Engineer: What surface does this antibody Fv cover?

Analyst: A mostly helical patch of an ORF6C domain-containing protein from an Anaerolineales bacterium. The structures are modelled, so every effect on binding is a prediction, not a measurement.

Engineer: Numbering is sequential along each chain. The target is: MDSIEQRLSPRESVTPDQASQISQAVKTVAIALGKQTQRSEFGAVYGELYRKFGITSYKLMPASRFKESMQFLTEWYRSLTGSDEIPF

The starting design is: VH: QVQLQQSGPGLVKPSQTLSLTCAISGDSITSSGYWWNWIRQSPSRGLEWLGRINLKLSGSNDYALSVKSRITINPDTSKNQFSLQLNSVTPEDTAVYYCARDSYLLSMAFDIWGQGTLVTVSS VL: DIQMTQSPSSLSASVGDRVTITCRASQTIDNLLAWYQQKPGKAPKLLIYAASSLQSGVPSRFSGSGSGTDFTLTISSLQPEDFATYYCQQSFGPFTFGQGTKVEIK

Predicted starting complex, target first:
Amino acid sequence: MDSIEQRLSPRESVTPDQASQISQAVKTVAIALGKQTQRSEFGAVYGELYRKFGITSYKLMPASRFKESMQFLTEWYRSLTGSDEIPF
Amino acid sequence: QVQLQQSGPGLVKPSQTLSLTCAISGDSITSSGYWWNWIRQSPSRGLEWLGRINLKLSGSNDYALSVKSRITINPDTSKNQFSLQLNSVTPEDTAVYYCARDSYLLSMAFDIWGQGTLVTVSS
Amino acid sequence: DIQMTQSPSSLSASVGDRVTITCRASQTIDNLLAWYQQKPGKAPKLLIYAASSLQSGVPSRFSGSGSGTDFTLTISSLQPEDFATYYCQQSFGPFTFGQGTKVEIK
């Protein structure tokens, strides 16, 4: 039985696996940005994520916005590298 | 060189919509490296960030929680401009409004500012 | 939101003085702090970004230091054009500014 509609509450956060995917994407973007700025950029990338999604920790990302968060990080990575090869 | 030129009325009646426009010269609103912001300043609240947009990197606008229910920032790519709309204003919205640019390369500091527009909310 | 608290709220100084202004964040913001100068009737002007990086065109008498929660702007030898209000701003969370520090002539 495929349940029909997953119940996605605006208050439910991402799963541990989804949080891990967000964290890995952030790391990858931060390394790419840091190559251009010659600075550590992890805080900057987390800050953009937190600001955009209104959260204080990536583990608090609403489950309903997980896909949007990954698309955001993917487009950022493409913009930094010019690459269609997404390593996360 | 990049410049931001603001326009819009300086007097708005309570309950109406505050509307301002920021014209960008020397750069494109579609540049992926830049975010386009609105910030206001008043004696009671000091400098207060309101919101920002980036056309390439975001499918949604970033808005400050304090104004999120009343604010809209819209791009106009054909005119290389972006706008501020703040609904249902009260005298507490009286401030100097600035548009400003930020960049990841400057750790999201605001390196270019418009000239400022005093908006008074009064009957 | 991350609160930014500046100290002092105002100070009086003479030309040639070393001036130090501090900014404290209510939580760690790494090095995501900027300093601005504002003169009456003008927009703020960026001085320092990433806590310690000097913006192009800003005199080298301005310097920034700190990381985490405690940050300092230093003017090594105050000049007449430096009498202004100074603001810090964090960019780790939703952008917030300090309340400002007014530097006045003694």

How do heavy-chain Y104H and M108R, in CDR-H3, fare?

Analyst: They rank lower than the start, which remains the template, our best design so far. Heavy-chain Y104 packs against target L33 and W76, and M108 against target A44 and E48. The variant has no reliable pose, so lost hydrophobic packing is only an inference.

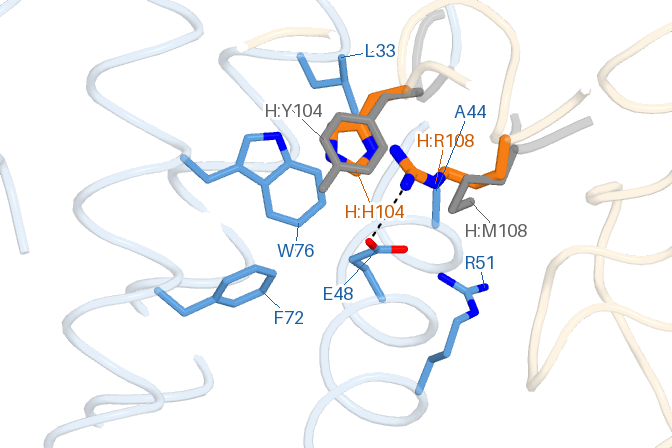
Heavy-chain Y104H and M108R near target L33, A44, E48 and W76, with old side chains gray, new ones orange and target residues blue. These views use one predicted model apiece and draw its polar contacts as dashes; the text goes by what most predictions agree on, which may be fewer bonds.

Engineer: And heavy-chain L57Y in CDR-H2 with light-chain F92N in CDR-L3?

Analyst: Predicted binding is much weaker. The leucine rests on target E75 and W76, the phenylalanine on target G43. Neither replacement can be placed confidently.

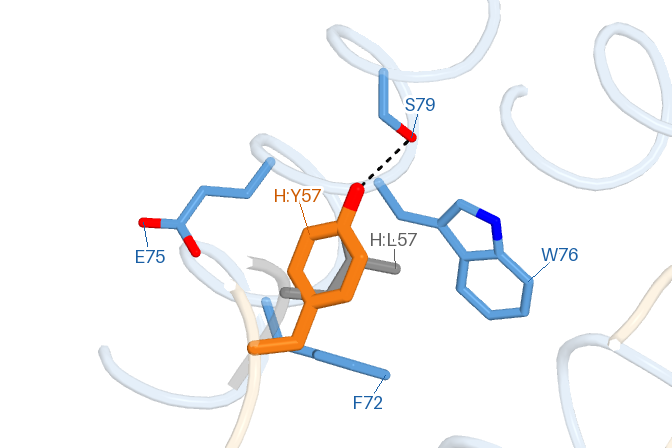
Heavy-chain L57Y beside target F72, E75 and W76.

Engineer: What about heavy-chain S60G in CDR-H2 and L105W in CDR-H3?

Analyst: The modelled interface improves, and this becomes the template. Tryptophan keeps leucine's backbone hydrogen bond to target R39 and adds a bond to target Q36, which leucine's side chain cannot make. Glycine gives up serine's bond to target K52, but the heavy-chain G59 backbone gains one. Some packing on target W76 and E48 goes, as does a like-charge approach between heavy-chain D102 and target E48. Either substitution could account for the gain.

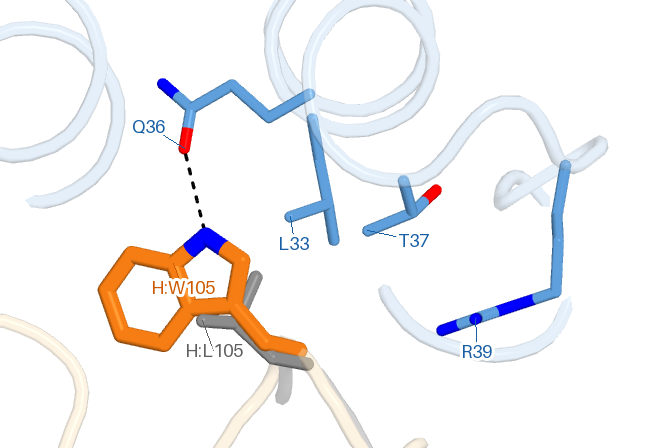
Heavy-chain L105W with target Q36 and R39.

Engineer: Next, heavy-chain G59F with light-chain G93A in CDR-L3?

Analyst: The calculation strongly disfavors them. Their respective backbone bonds to target K52 and R51 survive, and heavy-chain W105 even gains packing. Heavy-chain D102 approaches target E48 again, but the contacts hardly explain so large a drop.

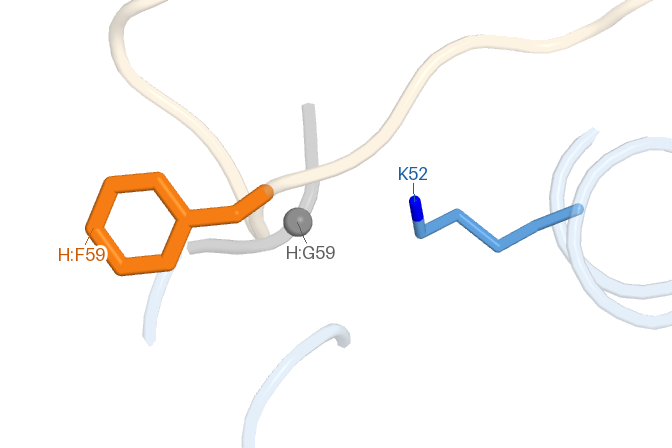
Heavy-chain G59F beside target K52.

Engineer: How about heavy-chain S58H, in CDR-H2, with Y104L?

Analyst: This step ranks far lower. The serine's backbone bonds to target E75, and the tyrosine covers target L33 and W76. Leucine may replace that ring poorly, though the new pose is uncertain.

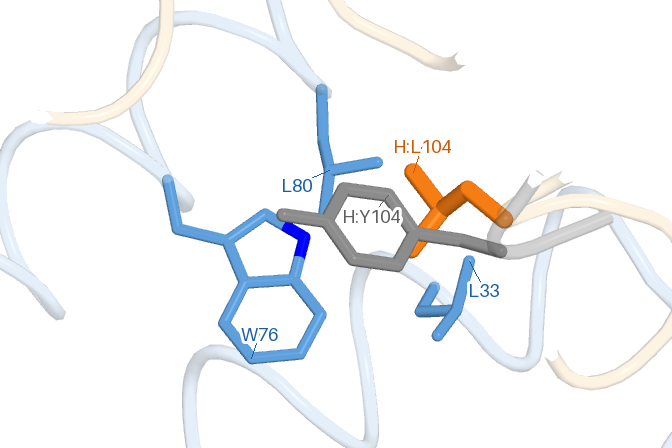
Heavy-chain Y104L, laid onto the template's pose, near target L33 and W76.

Engineer: And heavy-chain Y104F with light-chain G93M?

Analyst: Predicted affinity decreases sharply, with no dependable pose. The ring facing target L33 and W76 loses only its hydroxyl, while the glycine bonded to target R51 acquires a long side chain. Both steps replacing that glycine fare badly, hinting that it needs space or flexibility.

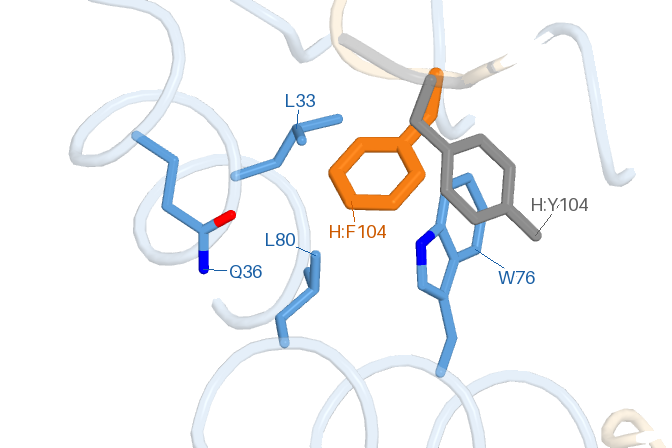
Heavy-chain Y104F, overlaid on the template's pose, near target L33 and W76.

Engineer: What do heavy-chain G59S and light-chain F92Y do?

Analyst: Predicted binding is much stronger, and both join the template. Serine keeps the backbone bond to target K52 and adds a hydrogen bond to target E68, whose carboxylate suits a hydroxyl. Phenylalanine packs on target Y50, whereas tyrosine covers both Y50 and G43. Nearby, heavy-chain S58 bonds to target Q71, while target K52 gains a bond to the heavy-chain N61 backbone and a salt bridge with heavy-chain framework residue D62. This polar network plausibly helps, but neither substitution is tested alone.

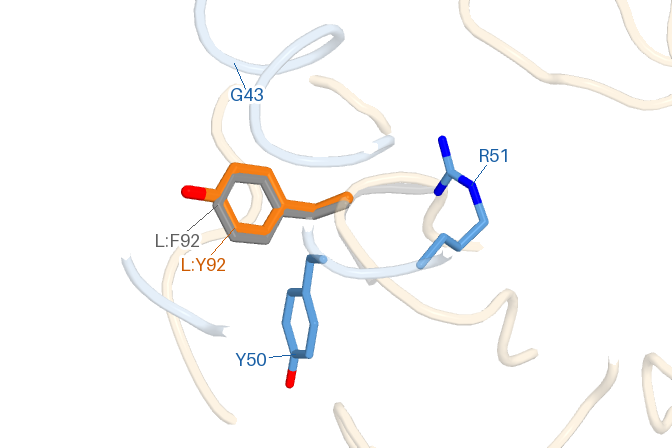
Light-chain F92Y with target G43, Y50 and R51.

Engineer: Then heavy-chain L57H and W105E?

Analyst: They rank far below the new template. Leucine there packs on target F72 and E75, and tryptophan bonds to target Q36 and R39. More polar replacements may suit these sites poorly, but their placement is unresolved.

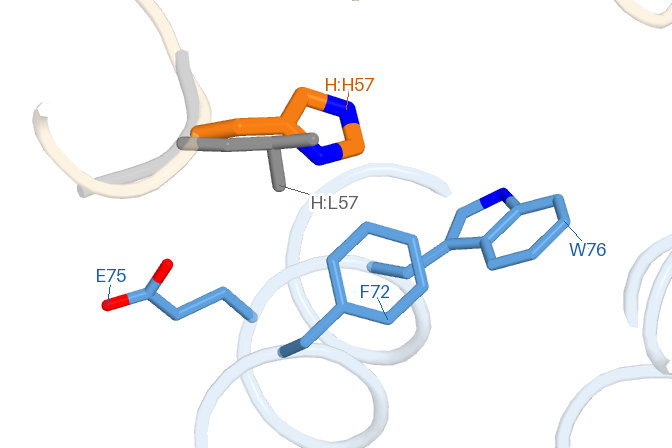
Heavy-chain L57H, laid onto the template's pose, near target F72 and E75.

Engineer: What of heavy-chain S32I, in CDR-H1, with Y104R?

Analyst: The pair is heavily disfavored by the calculation. Serine only grazes target S79, whereas tyrosine now packs on target L33, E48 and W76 and bonds through its backbone to target R39. Losing the ring seems the likelier cause, though no trustworthy pose confirms it.

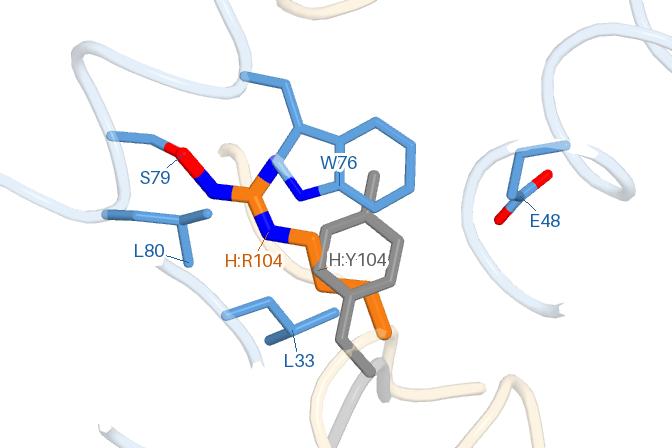
Heavy-chain Y104R among target L33, E48 and W76.

Engineer: And heavy-chain G60N with M108R?

Analyst: Predicted affinity decreases greatly. Glycine scarcely meets target K52, and methionine rests on target A44. The new contacts are uncertain, but a charged group may be a poor partner for alanine, even with target E48 nearby.

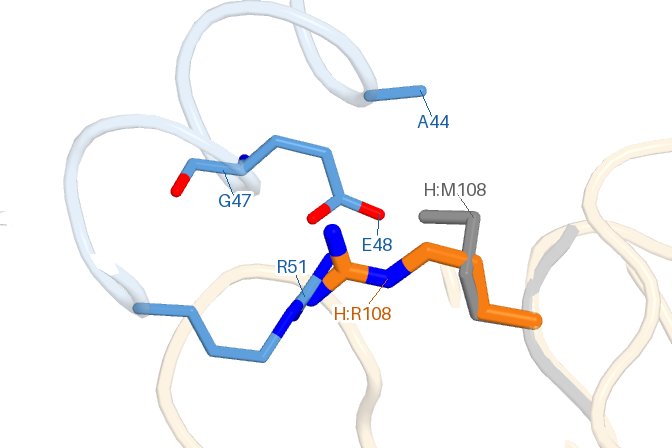
Heavy-chain M108R, overlaid on the template's pose, near target A44 and E48.

Engineer: How do heavy-chain S58G and W105Y compare?

Analyst: They rank lower. Tyrosine retains tryptophan's bonds and adds packing on target L33, Q36 and L80. Glycine keeps the backbone bond to target E75 but loses serine's side-chain bonds to target Q71 and E75. Target K52 also loses its links to heavy-chain N61 and D62. The polar losses may outweigh the added packing.

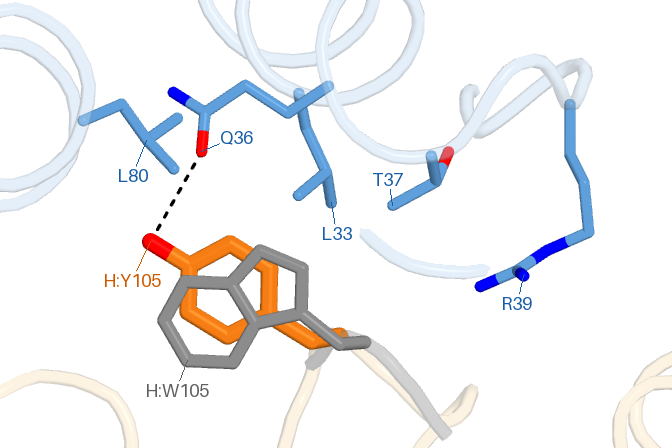
Heavy-chain W105Y with target L33, Q36, R39 and L80.

Engineer: What about heavy-chain S58D and M108W?

Analyst: The modelled interface deteriorates markedly. Tryptophan bonds to the target A44 backbone and extends the packing to target E48 and W76. Aspartate, however, loses serine's bonds and makes no lasting contact, perhaps because target E75 repels it.

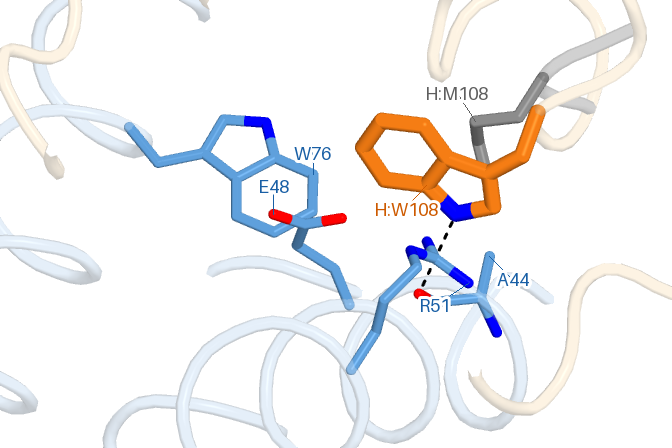
Heavy-chain M108W among target A44, E48 and W76.

Engineer: And heavy-chain S32T with L57I?

Analyst: Predicted binding is essentially unchanged, so the template stays. Threonine makes fuller contact with target S79, and isoleucine packs on target F72 and E75 as leucine does, consistent with their similar size and chemistry.

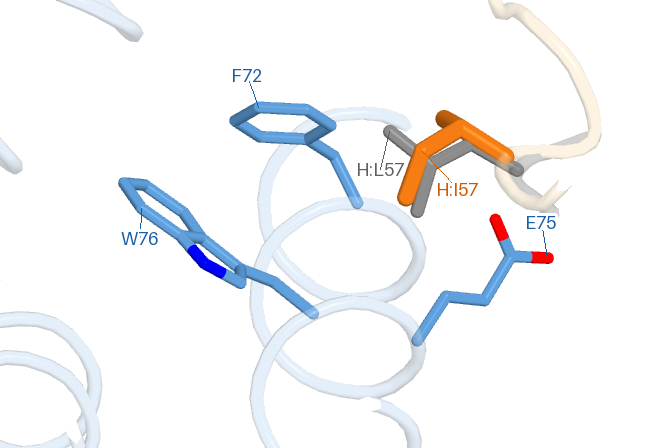
Heavy-chain L57I beside target F72 and E75.

Engineer: Next, heavy-chain R52N in CDR-H2 with light-chain Y92S?

Analyst: This step ranks far lower and yields no convincing pose. Arginine forms a salt bridge with target E48 and packs on target R51 despite their like charges. Neutral asparagine cannot make that bridge, and serine probably cannot cover target G43 and Y50 as tyrosine does.

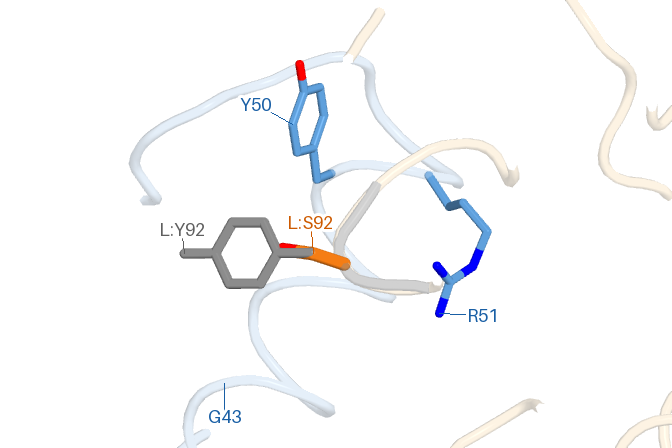
Light-chain Y92S, laid onto the template's pose, near target G43 and Y50.

Engineer: What happens with heavy-chain S32H and R52W?

Analyst: Predicted binding is far weaker. The serine has little contact to lose, while the charge paired with target E48 disappears again. That suggests the salt bridge matters, although the pose is unreliable.

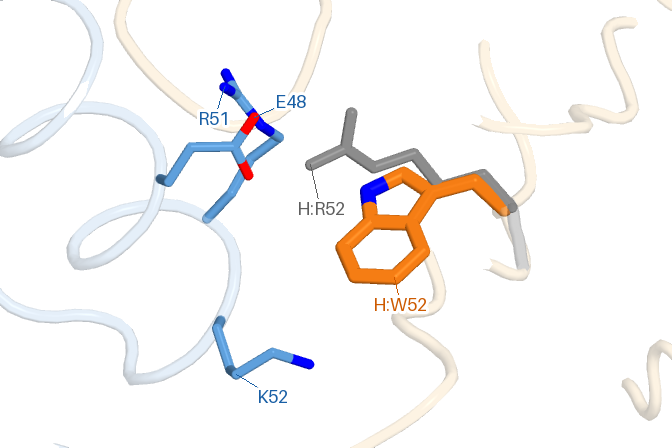
Heavy-chain R52W, overlaid on the template's pose, near target E48 and R51.

Engineer: And light-chain D30E in CDR-L1 with F95L in CDR-L3?

Analyst: The calculation strongly disfavors them. Either acid just brushes target G43, and leucine, like phenylalanine, packs on target R51, so local contacts explain little. The cost may be indirect: heavy-chain N61 loses its bond to target K52, and heavy-chain M108 its packing on target A44.

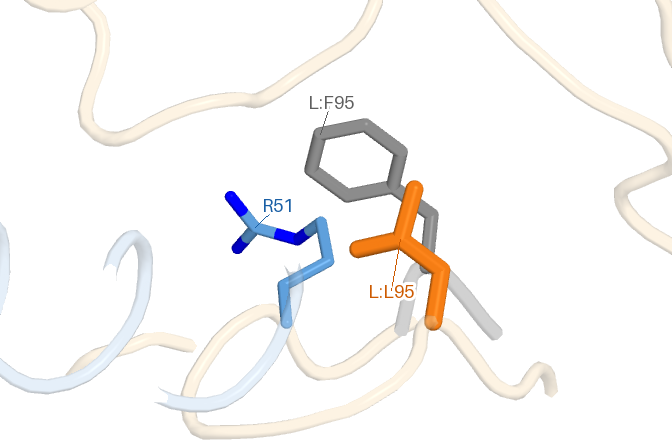
Light-chain F95L beside target R51.

Engineer: How about heavy-chain S32Y and L57N?

Analyst: The modelled interface deteriorates severely. Tyrosine packs on target S79 and L80, while asparagine trades packing on target F72 and E75 for a hydrogen bond to target S79. Heavy-chain S58 loses its bonds to target Q71 and E75, suggesting that its hydrophobic neighbor helps position it.

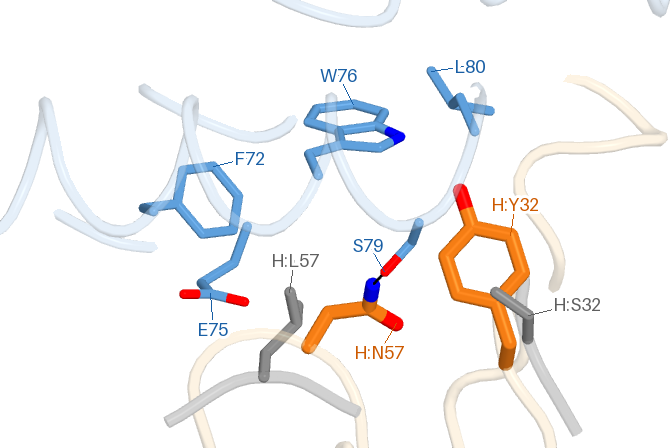
Heavy-chain L57N and S32Y near target F72, E75, S79 and L80.

Engineer: Which design ranks highest overall?

Analyst: The one carrying heavy-chain G59S, S60G and L105W with light-chain F92Y. It ranks far above the start, with moderate confidence in its predicted interface: VH: QVQLQQSGPGLVKPSQTLSLTCAISGDSITSSGYWWNWIRQSPSRGLEWLGRINLKLSSGNDYALSVKSRITINPDTSKNQFSLQLNSVTPEDTAVYYCARDSYWLSMAFDIWGQGTLVTVSS VL: DIQMTQSPSSLSASVGDRVTITCRASQTIDNLLAWYQQKPGKAPKLLIYAASSLQSGVPSRFSGSGSGTDFTLTISSLQPEDFATYYCQQSYGPFTFGQGTKVEIK

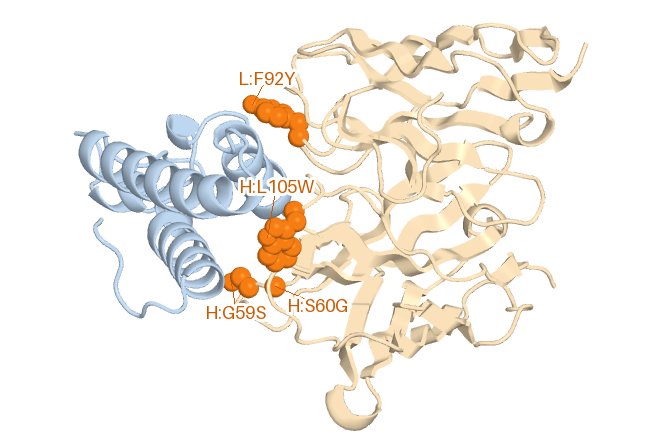
The whole final complex, with the target pale blue, the binder pale orange and side chains that differ from the start as orange spheres.

Engineer: So what does this target want from a binder?

Analyst: The substitutions come in pairs, so individual preferences are inferred. In heavy-chain CDR-H2, the predictions favor a positive R52 facing target E48, leucine or isoleucine at 57 against target F72, and serines at 58 and 59 bonding to target Q71, E75 and E68, with heavy-chain N61 and D62 holding target K52. In CDR-H3, they favor Y104 over target L33 and W76, W105 bonding to target Q36, and M108 on target A44. In the light chain, they favor aromatic Y92 on target G43 and Y50, with G93 and F95 at target R51.

They argue against removing the charge at heavy-chain 52, or placing polar residues at heavy-chain 57, an acid at 58 or 105, or arginine at 108. Extra packing is disfavored wherever it comes at the expense of the CDR-H2 hydrogen bonds.